Engineer: The starting design is a helical minibinder: MSIRELLKNNKDEVDKAAKELIKEYSKKDPSKDVDYLFMAIGLLRQIIELHDNKGKSLEEIKSLIEEQFKDFPDMKPFLTALLNFVKKLYKESQ

Its target is a bacterial CGGC domain-containing protein: MAKIGILTCSNATQDLGCSSVSCLADFRKRKGTFAEYPEDEKLTLSGIINCPGCPTLIGPDKLIERIRALTDFGVDTIHFSFCIKTLCPFKEKYKVSLEEAFPNIRIVIGTHEEHVTPEEFRRRVKKLFHQTRKTMVDIILNKDEEN

The two are predicted to dock like this:
């Protein structure tokens, strides 16, 4: 049995409106990287956490603390979400840091199926920011005035 | 004055400075502009959090950038340049 946690990108949740729906759907359907487990292995999802912020200026310590909370509840496997896979330049450094802090942890880079290429996803992200007519400060301070 | 209010009062200047830095640092590889864009948004957000909520000075935040990004020779100078712009605005507001 794999006890799974998902790590998501703070930029995706804060700025792109990610609700993790595709990660959760493909977990339930065992699609994407969740298809790579043996068919007879039961999977449980114990939690989804966000990266503590980008760039992580306090280093990996805050990320390690969030992962420790999951491992204390028996999580043995962390999936870096598709948004981390495609957007995060630090994902390999974080993987190494977590493996050093948690020697028995398994890190998988990816969650749901890639219905668009990483390059196309990044292009869509670029368009979103350039088409909003908001300054970066507006994005940071007025992150969501619509309810 | 908080960094949050400093950024709010200077939003057009901050936006212009950040976008010029993104353009400058992504010049050799334009596909990296998304990386620098997220780093700019993230850094400004973290400066607010660390300074206004955690009591870190801008000099302490500069030291954190230098320590945490020592292995990232392209990203470290970009983040440092953007922080220096915020420091300039902060000094001018004193």
């Amino acid at each position: 049995m794999a006890k799974i946690g998902i790590l998501t990108c703070s930029n995706a949740t804060q700025d792109l409106g990610c609700s993790s729906v595709s990660c959760l759907a493909d977990f339930r359907k065992r699609k994407g990287t969740f298809a790579e487990y043996p068919e007879d292995e039961k999977l449980t999802l114990s939690g989804i956490i966000n990266c503590p912020g980008c760039p992580t200026l306090i280093g990996p310590d805050k990320l390690i603390e969030r992962i420790r909370a999951l491992t204390d509840f028996g999580v043995d496997t962390i999936h870096f979400s598709f948004c981390i896979k495609t957007l995060c330049p630090f994902k390999e450094k974080y993987k190494v840091s977590l493996e050093e802090a948690f020697p028995n942890i398994r890190i998988v880079i990816g969650t749901h199926e890639e219905h668009v290429t990483p390059e196309e996803f990044r292009r869509r992200v670029k368009k979103l920011f350039h088409q909003t007519r908001k300054t970066m400060v507006d994005i940071i301070l007025n992150k969501d005035e619509e309810n | 004055m908080s960094i949050r209010e400093l950024l709010k009062n200077n939003k057009d200047e901050v936006d212009k400075a950040a976008k010029e830095l993104i353009k400058e640092y992504s010049k050799k590889d334009p596909s990296k502009d998304v990386d620098y864009l997220f780093m700019a948004i993230g850094l400004l957000r973290q400066i607010i959090e660390l300074h206004d909520n955690k009591g870190k000075s801008l000099e302490e935040i500069k030291s954190l950038i230098e320590e945490q990004f020592k292995d990232f020779p392209d990203m470290k100078p970009f983040l440092t340049a953007l922080l220096n712009f915020v420091k300039k605005l902060y000094k001018e507001s004193q």

How does it sit?

Analyst: Binder helix 2 runs across the target's P55, F90, F129 and I140. Helix 1 lies against target residues 135 to 141, and helix 3 covers the loop around L57. All structures and outcomes here are computed predictions, not assay measurements.

Engineer: Take K11R, V34I, L37A and L79Y. Binder K11 meets target V137 and D138, V34 meets R122, L37 meets F129, and L79 meets P55.

Analyst: The modelled interface deteriorates sharply. R11 keeps the salt bridge and I34 reaches further, but Y79 has no steady partner, and A37 probably covers F129 less well. The start remains the working design.

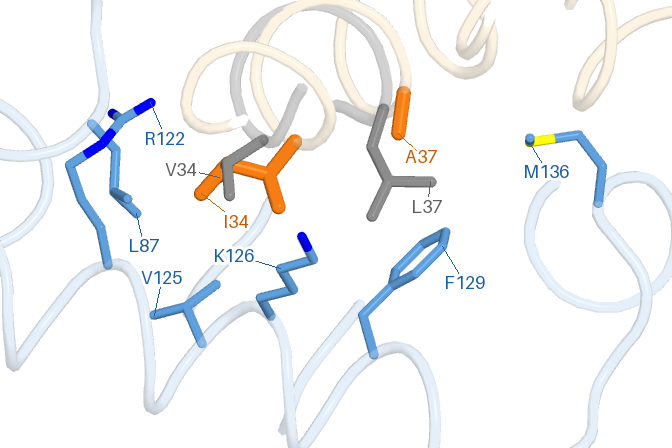
V34I and L37A near target R122, V125 and F129, with old side chains gray, new ones orange and target residues blue. Each close-up shows one of several predicted models, with close polar atoms joined by dashes; only those that persist from model to model count as bonds in the text.

Engineer: What about D12H, where the aspartate only grazes target T135?

Analyst: The modelled interface is essentially unchanged, so D12 stays. Histidine is just as peripheral.

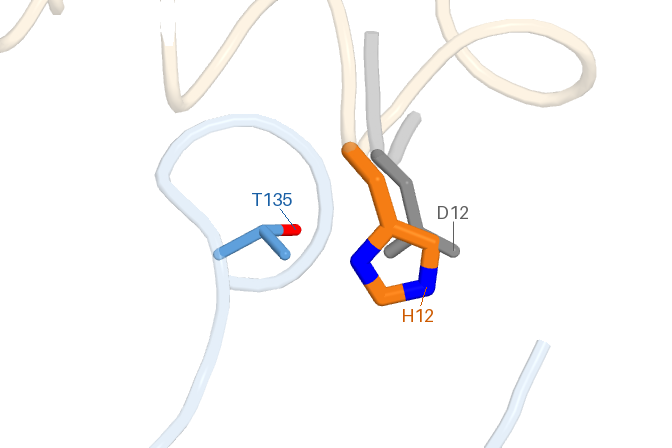
D12H beside target T135.

Engineer: Next, K19I, I41L, G42W and L43I. K19 touches target M136, and I41 touches F129, M136 and I140. L43 rests on P55, which G42 scarcely reaches.

Analyst: This is expected to be a weaker binder. W42 packs against target C54, P55, L57 and F90, but I19 nearly leaves M136 and binder D35 loses its salt bridge. Tryptophan may crowd a spot suited to glycine.

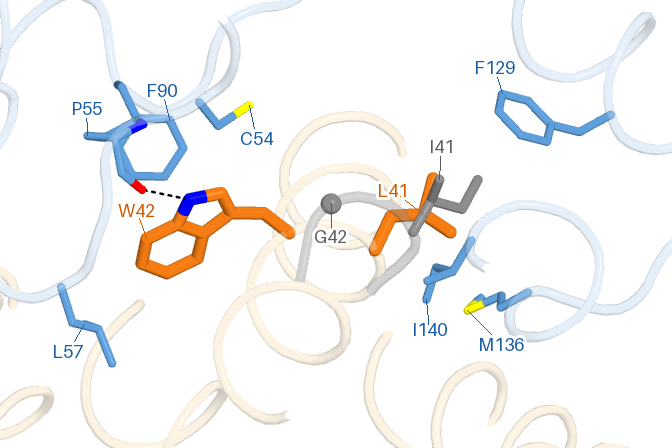
I41L and G42W near target P55, F90 and F129.

Engineer: And M39I? The methionine lies against target C54, P89 and F90.

Analyst: It is predicted to leave stability about level, and isn't kept. Isoleucine gives up C54 while binder M75 gains F90, perhaps compensating.

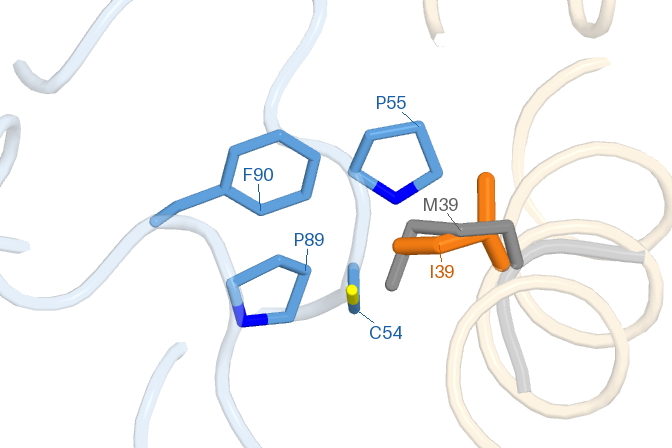
M39I near target C54, P89 and F90.

Engineer: Suppose K11Y replaces the lysine that packs on target V137 and pairs with D138.

Analyst: That is predicted to destabilize the complex. Tyrosine hydrogen-bonds to T135 and D138, but the salt bridge goes, as does packing by binder L7 and K8. Charge probably matters here.

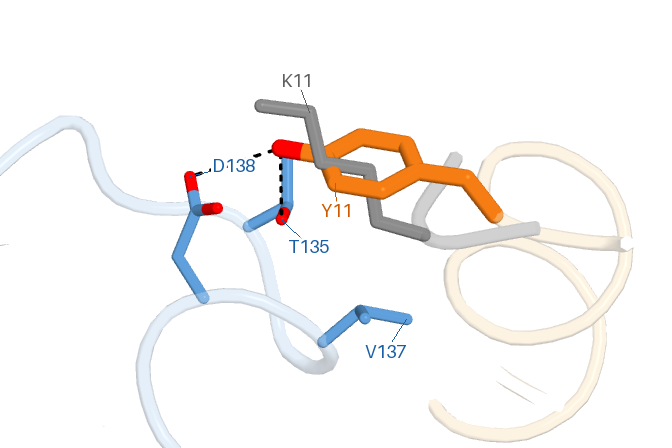
K11Y with target T135, V137 and D138.

Engineer: How about K11I, V14D, R45N and L50I? K11 and V14 share target V137, R45 bonds to target Q14 and D15, and L50 touches L57.

Analyst: A much weaker binder is expected. The salt bridges to target D138 and D15 vanish, and D14 hardly reaches V137. Losing charge pairs while putting an acid beside a nonpolar patch plausibly explains it.

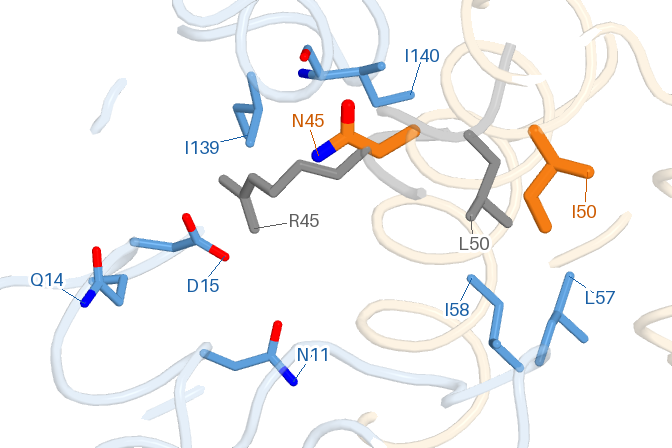
R45N and L50I near target Q14, D15 and L57.

Engineer: Consider L7A, D35W, M39R and I48L. L7 touches target V137, D35 pairs with R122, M39 meets C54, P89 and F90, and I48 skims I140 and L141.

Analyst: The modelled interface deteriorates. W35 takes over P89 and F90 at the expense of its salt bridge, while R39 retains only C54. Arginine likely suits that nonpolar surface poorly.

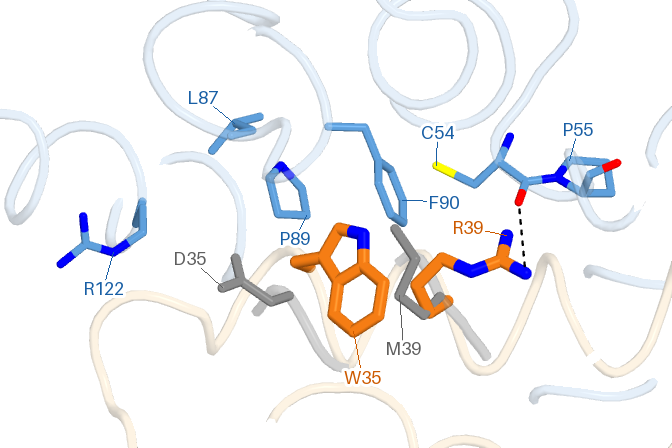
M39R and D35W near target P89, F90 and R122.

Engineer: This round has D15H, D35N, G42Y and L50Y. Binder D15 meets target T135 and M136, D35 pairs with R122, G42 brushes C54 and P55, and L50 touches L57.

Analyst: Together they are predicted to destabilize the complex greatly. N35 loses the salt bridge, and Y42 packs on P55 while binder L43 comes off it. Crowding at 42 is again a suspect.

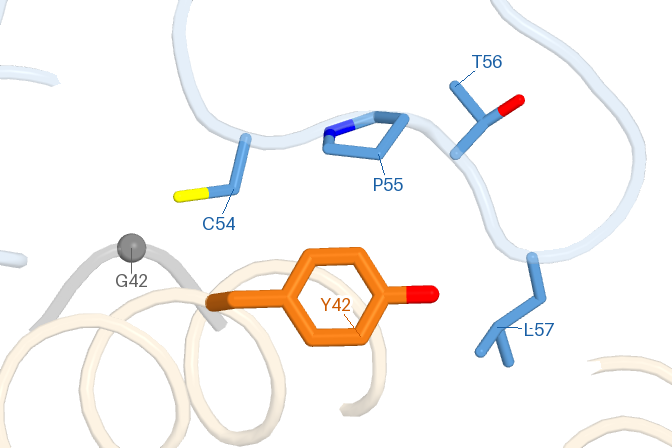
G42Y beside target C54, P55 and L57.

Engineer: What does L37I do? The leucine rests on target F129.

Analyst: The modelled interface improves, and this becomes the working design. Isoleucine still touches F129, while binder I41 and R45 now reach I139. Its branched shape may seat helix 2 better.

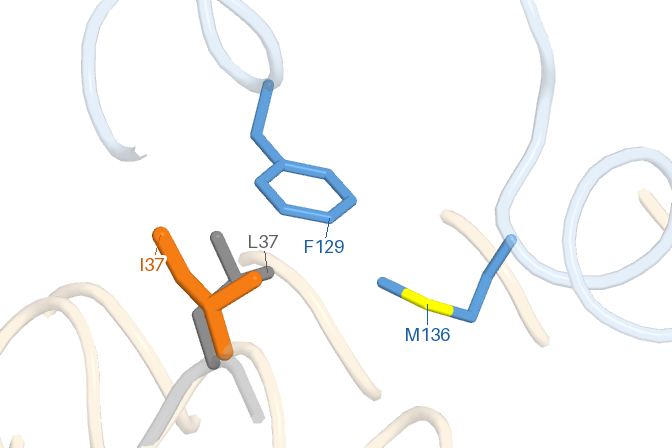
L37I near target F129 and M136.

Engineer: Then F38W, where phenylalanine sits among target N11, L16, L87, V125 and F129?

Analyst: It is expected to be a weaker binder than the working design. Tryptophan gains target D15 but loses F129, suggesting that the larger ring fits the pocket less well.

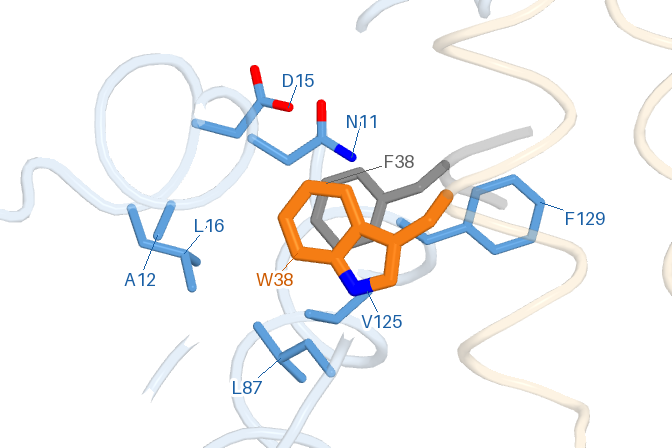
F38W among target L16, L87, V125 and F129.

Engineer: Now K8W, D12H, I41L and F69L. K8 touches target L141 near the like-charged K143, and D12 grazes T135. I41 meets F129, M136, I139 and I140, while F69 meets P55, L57 and F90.

Analyst: These are predicted to stabilize the complex, and all enter the working design. W8 packs on L141 and K143, possibly relieving repulsion. L41 keeps the same partners, L69 keeps only F90, and H12 stays marginal. No swap can take sole credit, though D12H made little difference alone.

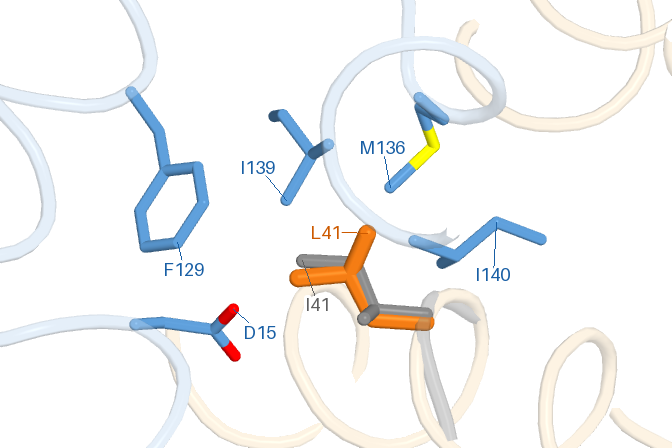
I41L among target F129, M136, I139 and I140.

Engineer: What if F38D replaces the ring in the pocket of target L16, L87, V125 and F129?

Analyst: The modelled interface deteriorates. Aspartate packs only on N11 and sits near the target's negative D15. With tryptophan also faring poorly, both size and nonpolar character seem to count.

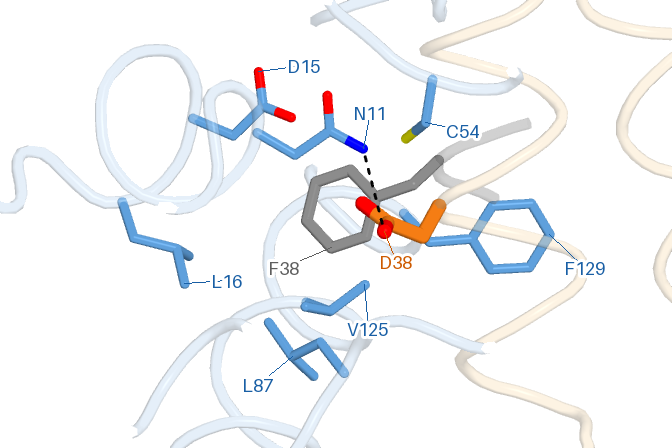
F38D near target N11, D15 and F129.

Engineer: Take V34Q, I37F, M39F and L50F. V34 touches target R122, V125 and K126, I37 touches F129, M39 spans C54, P55 and F90, and L50 meets L57.

Analyst: The result is expected to be a far weaker binder. Q34 mostly disengages, F39 leaves C54 and P55, and F50 shifts to I58. Binder F38 also loses L16, so the added bulk may unseat helix 2.

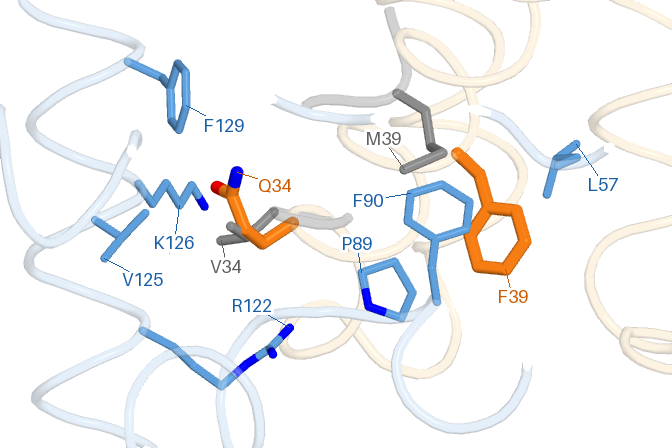
M39F and V34Q near target P89, F90 and R122.

Engineer: And V14Y, D35W, I37W and Q68L? Their current target partners are V137, R122, F129 and, for Q68, L57 and the G59 backbone.

Analyst: The modelled interface deteriorates badly. Y14 hardly engages, W35 trades its salt bridge for L87 and P89, and W37 adds M136. L68 packs on the loop but cannot hydrogen-bond through its side chain. The new packing apparently fails to repay the lost polar anchors.

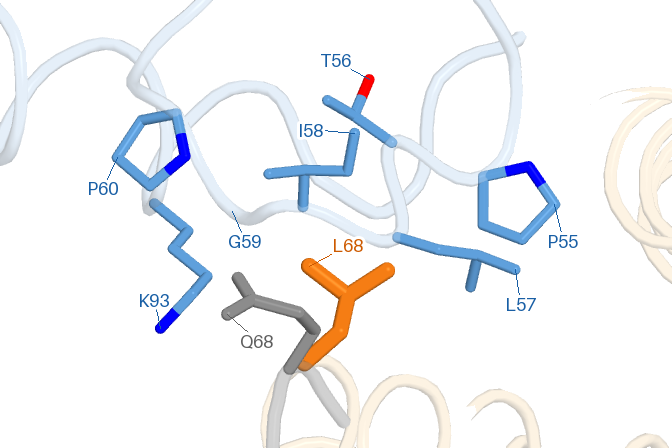
Q68L beside target P55, L57 and G59.

Engineer: Next come K11V, S31D, A40T and L79F. K11 pairs with target D138 and E146, the S31 backbone bonds to R122, A40 touches M136, and L79 touches P55.

Analyst: The set is predicted to destabilize the complex. D31 gains a salt bridge to R122 and F79 adds F90, but V11 loses its charge pairing and T40 leaves M136. Those losses probably outweigh the gains.

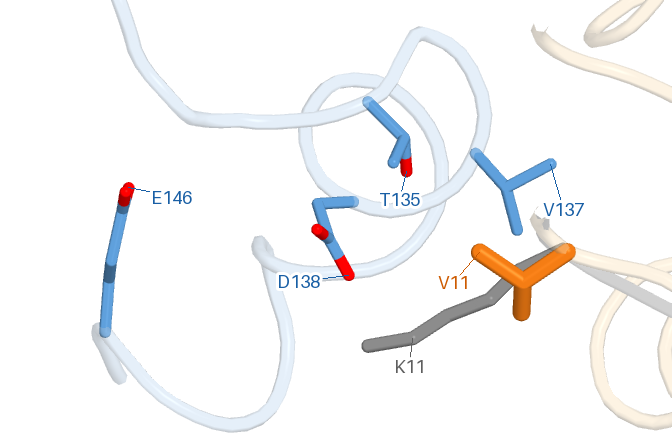
K11V near target V137, D138 and E146.

Engineer: What of D15L, K32E, L41V and L50W? Binder D15 bonds to the target's M136 backbone, K32 grazes R122, L41 spans F129, M136, I139 and I140, and L50 meets L57.

Analyst: A much weaker binder is expected. L15 loses the hydrogen bond, W50 moves to I58, and E32 stays peripheral. V41 reaches only I140, so valine looks too short.

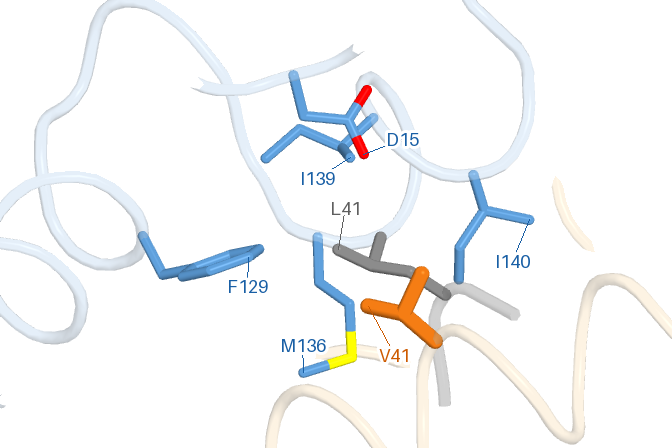
L41V among target F129, M136 and I140.

Engineer: Consider D33E, M39F, L41Y and F72Y. D33 pairs with target K126, M39 meets C54, P55 and F90, L41 lies between F129 and I140, and F72 touches F90 and K93.

Analyst: They are predicted to destabilize the complex severely. E33 loses the salt bridge, Y41 leaves F129, Y72 leaves F90, and F39 shifts toward L57 and P89. The larger side chains may disturb the central fit.

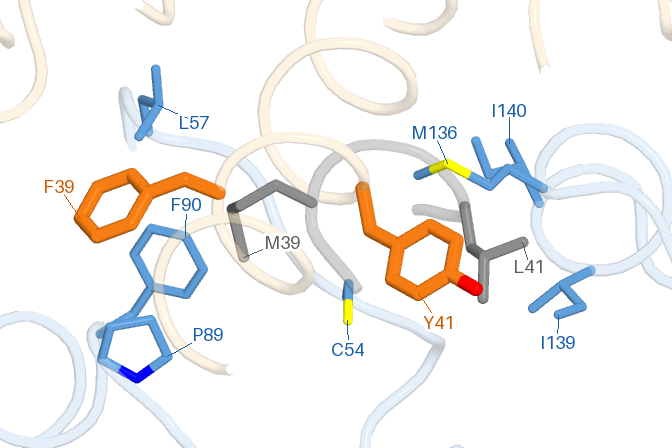
L41Y and M39F near target C54, F90 and I140.

Engineer: How does M39I fare in this background, with methionine on target C54, P55 and F90?

Analyst: The modelled interface holds about steady, so M39 stays. Isoleucine keeps only F90, while binder M75 picks up P89 and F90, again possibly compensating.

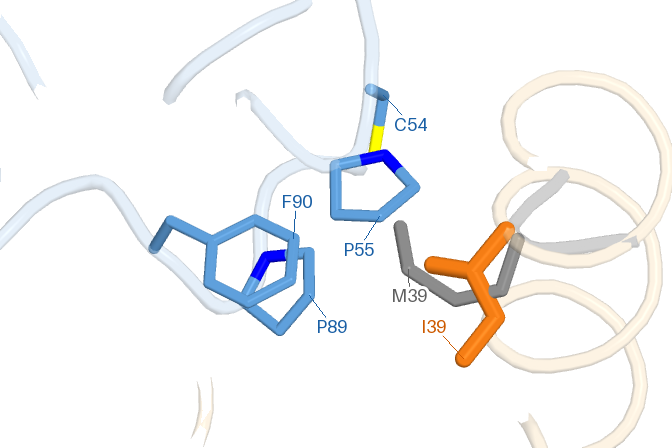
M39I near target C54, P55 and F90.

Engineer: Which design is best overall?

Analyst: The one carrying K8W, D12H, L37I, I41L and F69L: MSIRELLWNNKHEVDKAAKELIKEYSKKDPSKDVDYIFMALGLLRQIIELHDNKGKSLEEIKSLIEEQLKDFPDMKPFLTALLNFVKKLYKESQ

It is expected to be a much stronger binder than the start, and its predicted interface is confident.

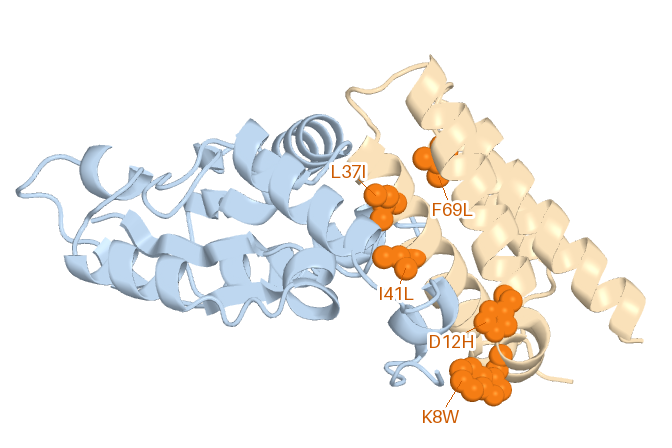
The whole final complex, with the target pale blue, the binder pale orange and changed side chains as orange spheres.

Engineer: So what does this target want?

Analyst: The predictions favor a closely fitted nonpolar core on binder helix 2: isoleucine at 37 against target F129, phenylalanine at 38 in the L16, L87 and V125 pocket, methionine or isoleucine at 39 on F90, and leucine or isoleucine at 41 by M136 and I140. Binder W8 on target L141 is compatible with that core.

Around it, they favor polar anchors: binder K11 with target D138, D33 with K126, D35 with R122, R45 with D15, and Q68 with the G59 backbone. They disfavor tyrosine at 11 and tryptophan or aspartate at 38. Large rings at 37, 39, 42 and 50 also look unpromising, though that evidence, like most of the case for the anchors, comes from combined swaps.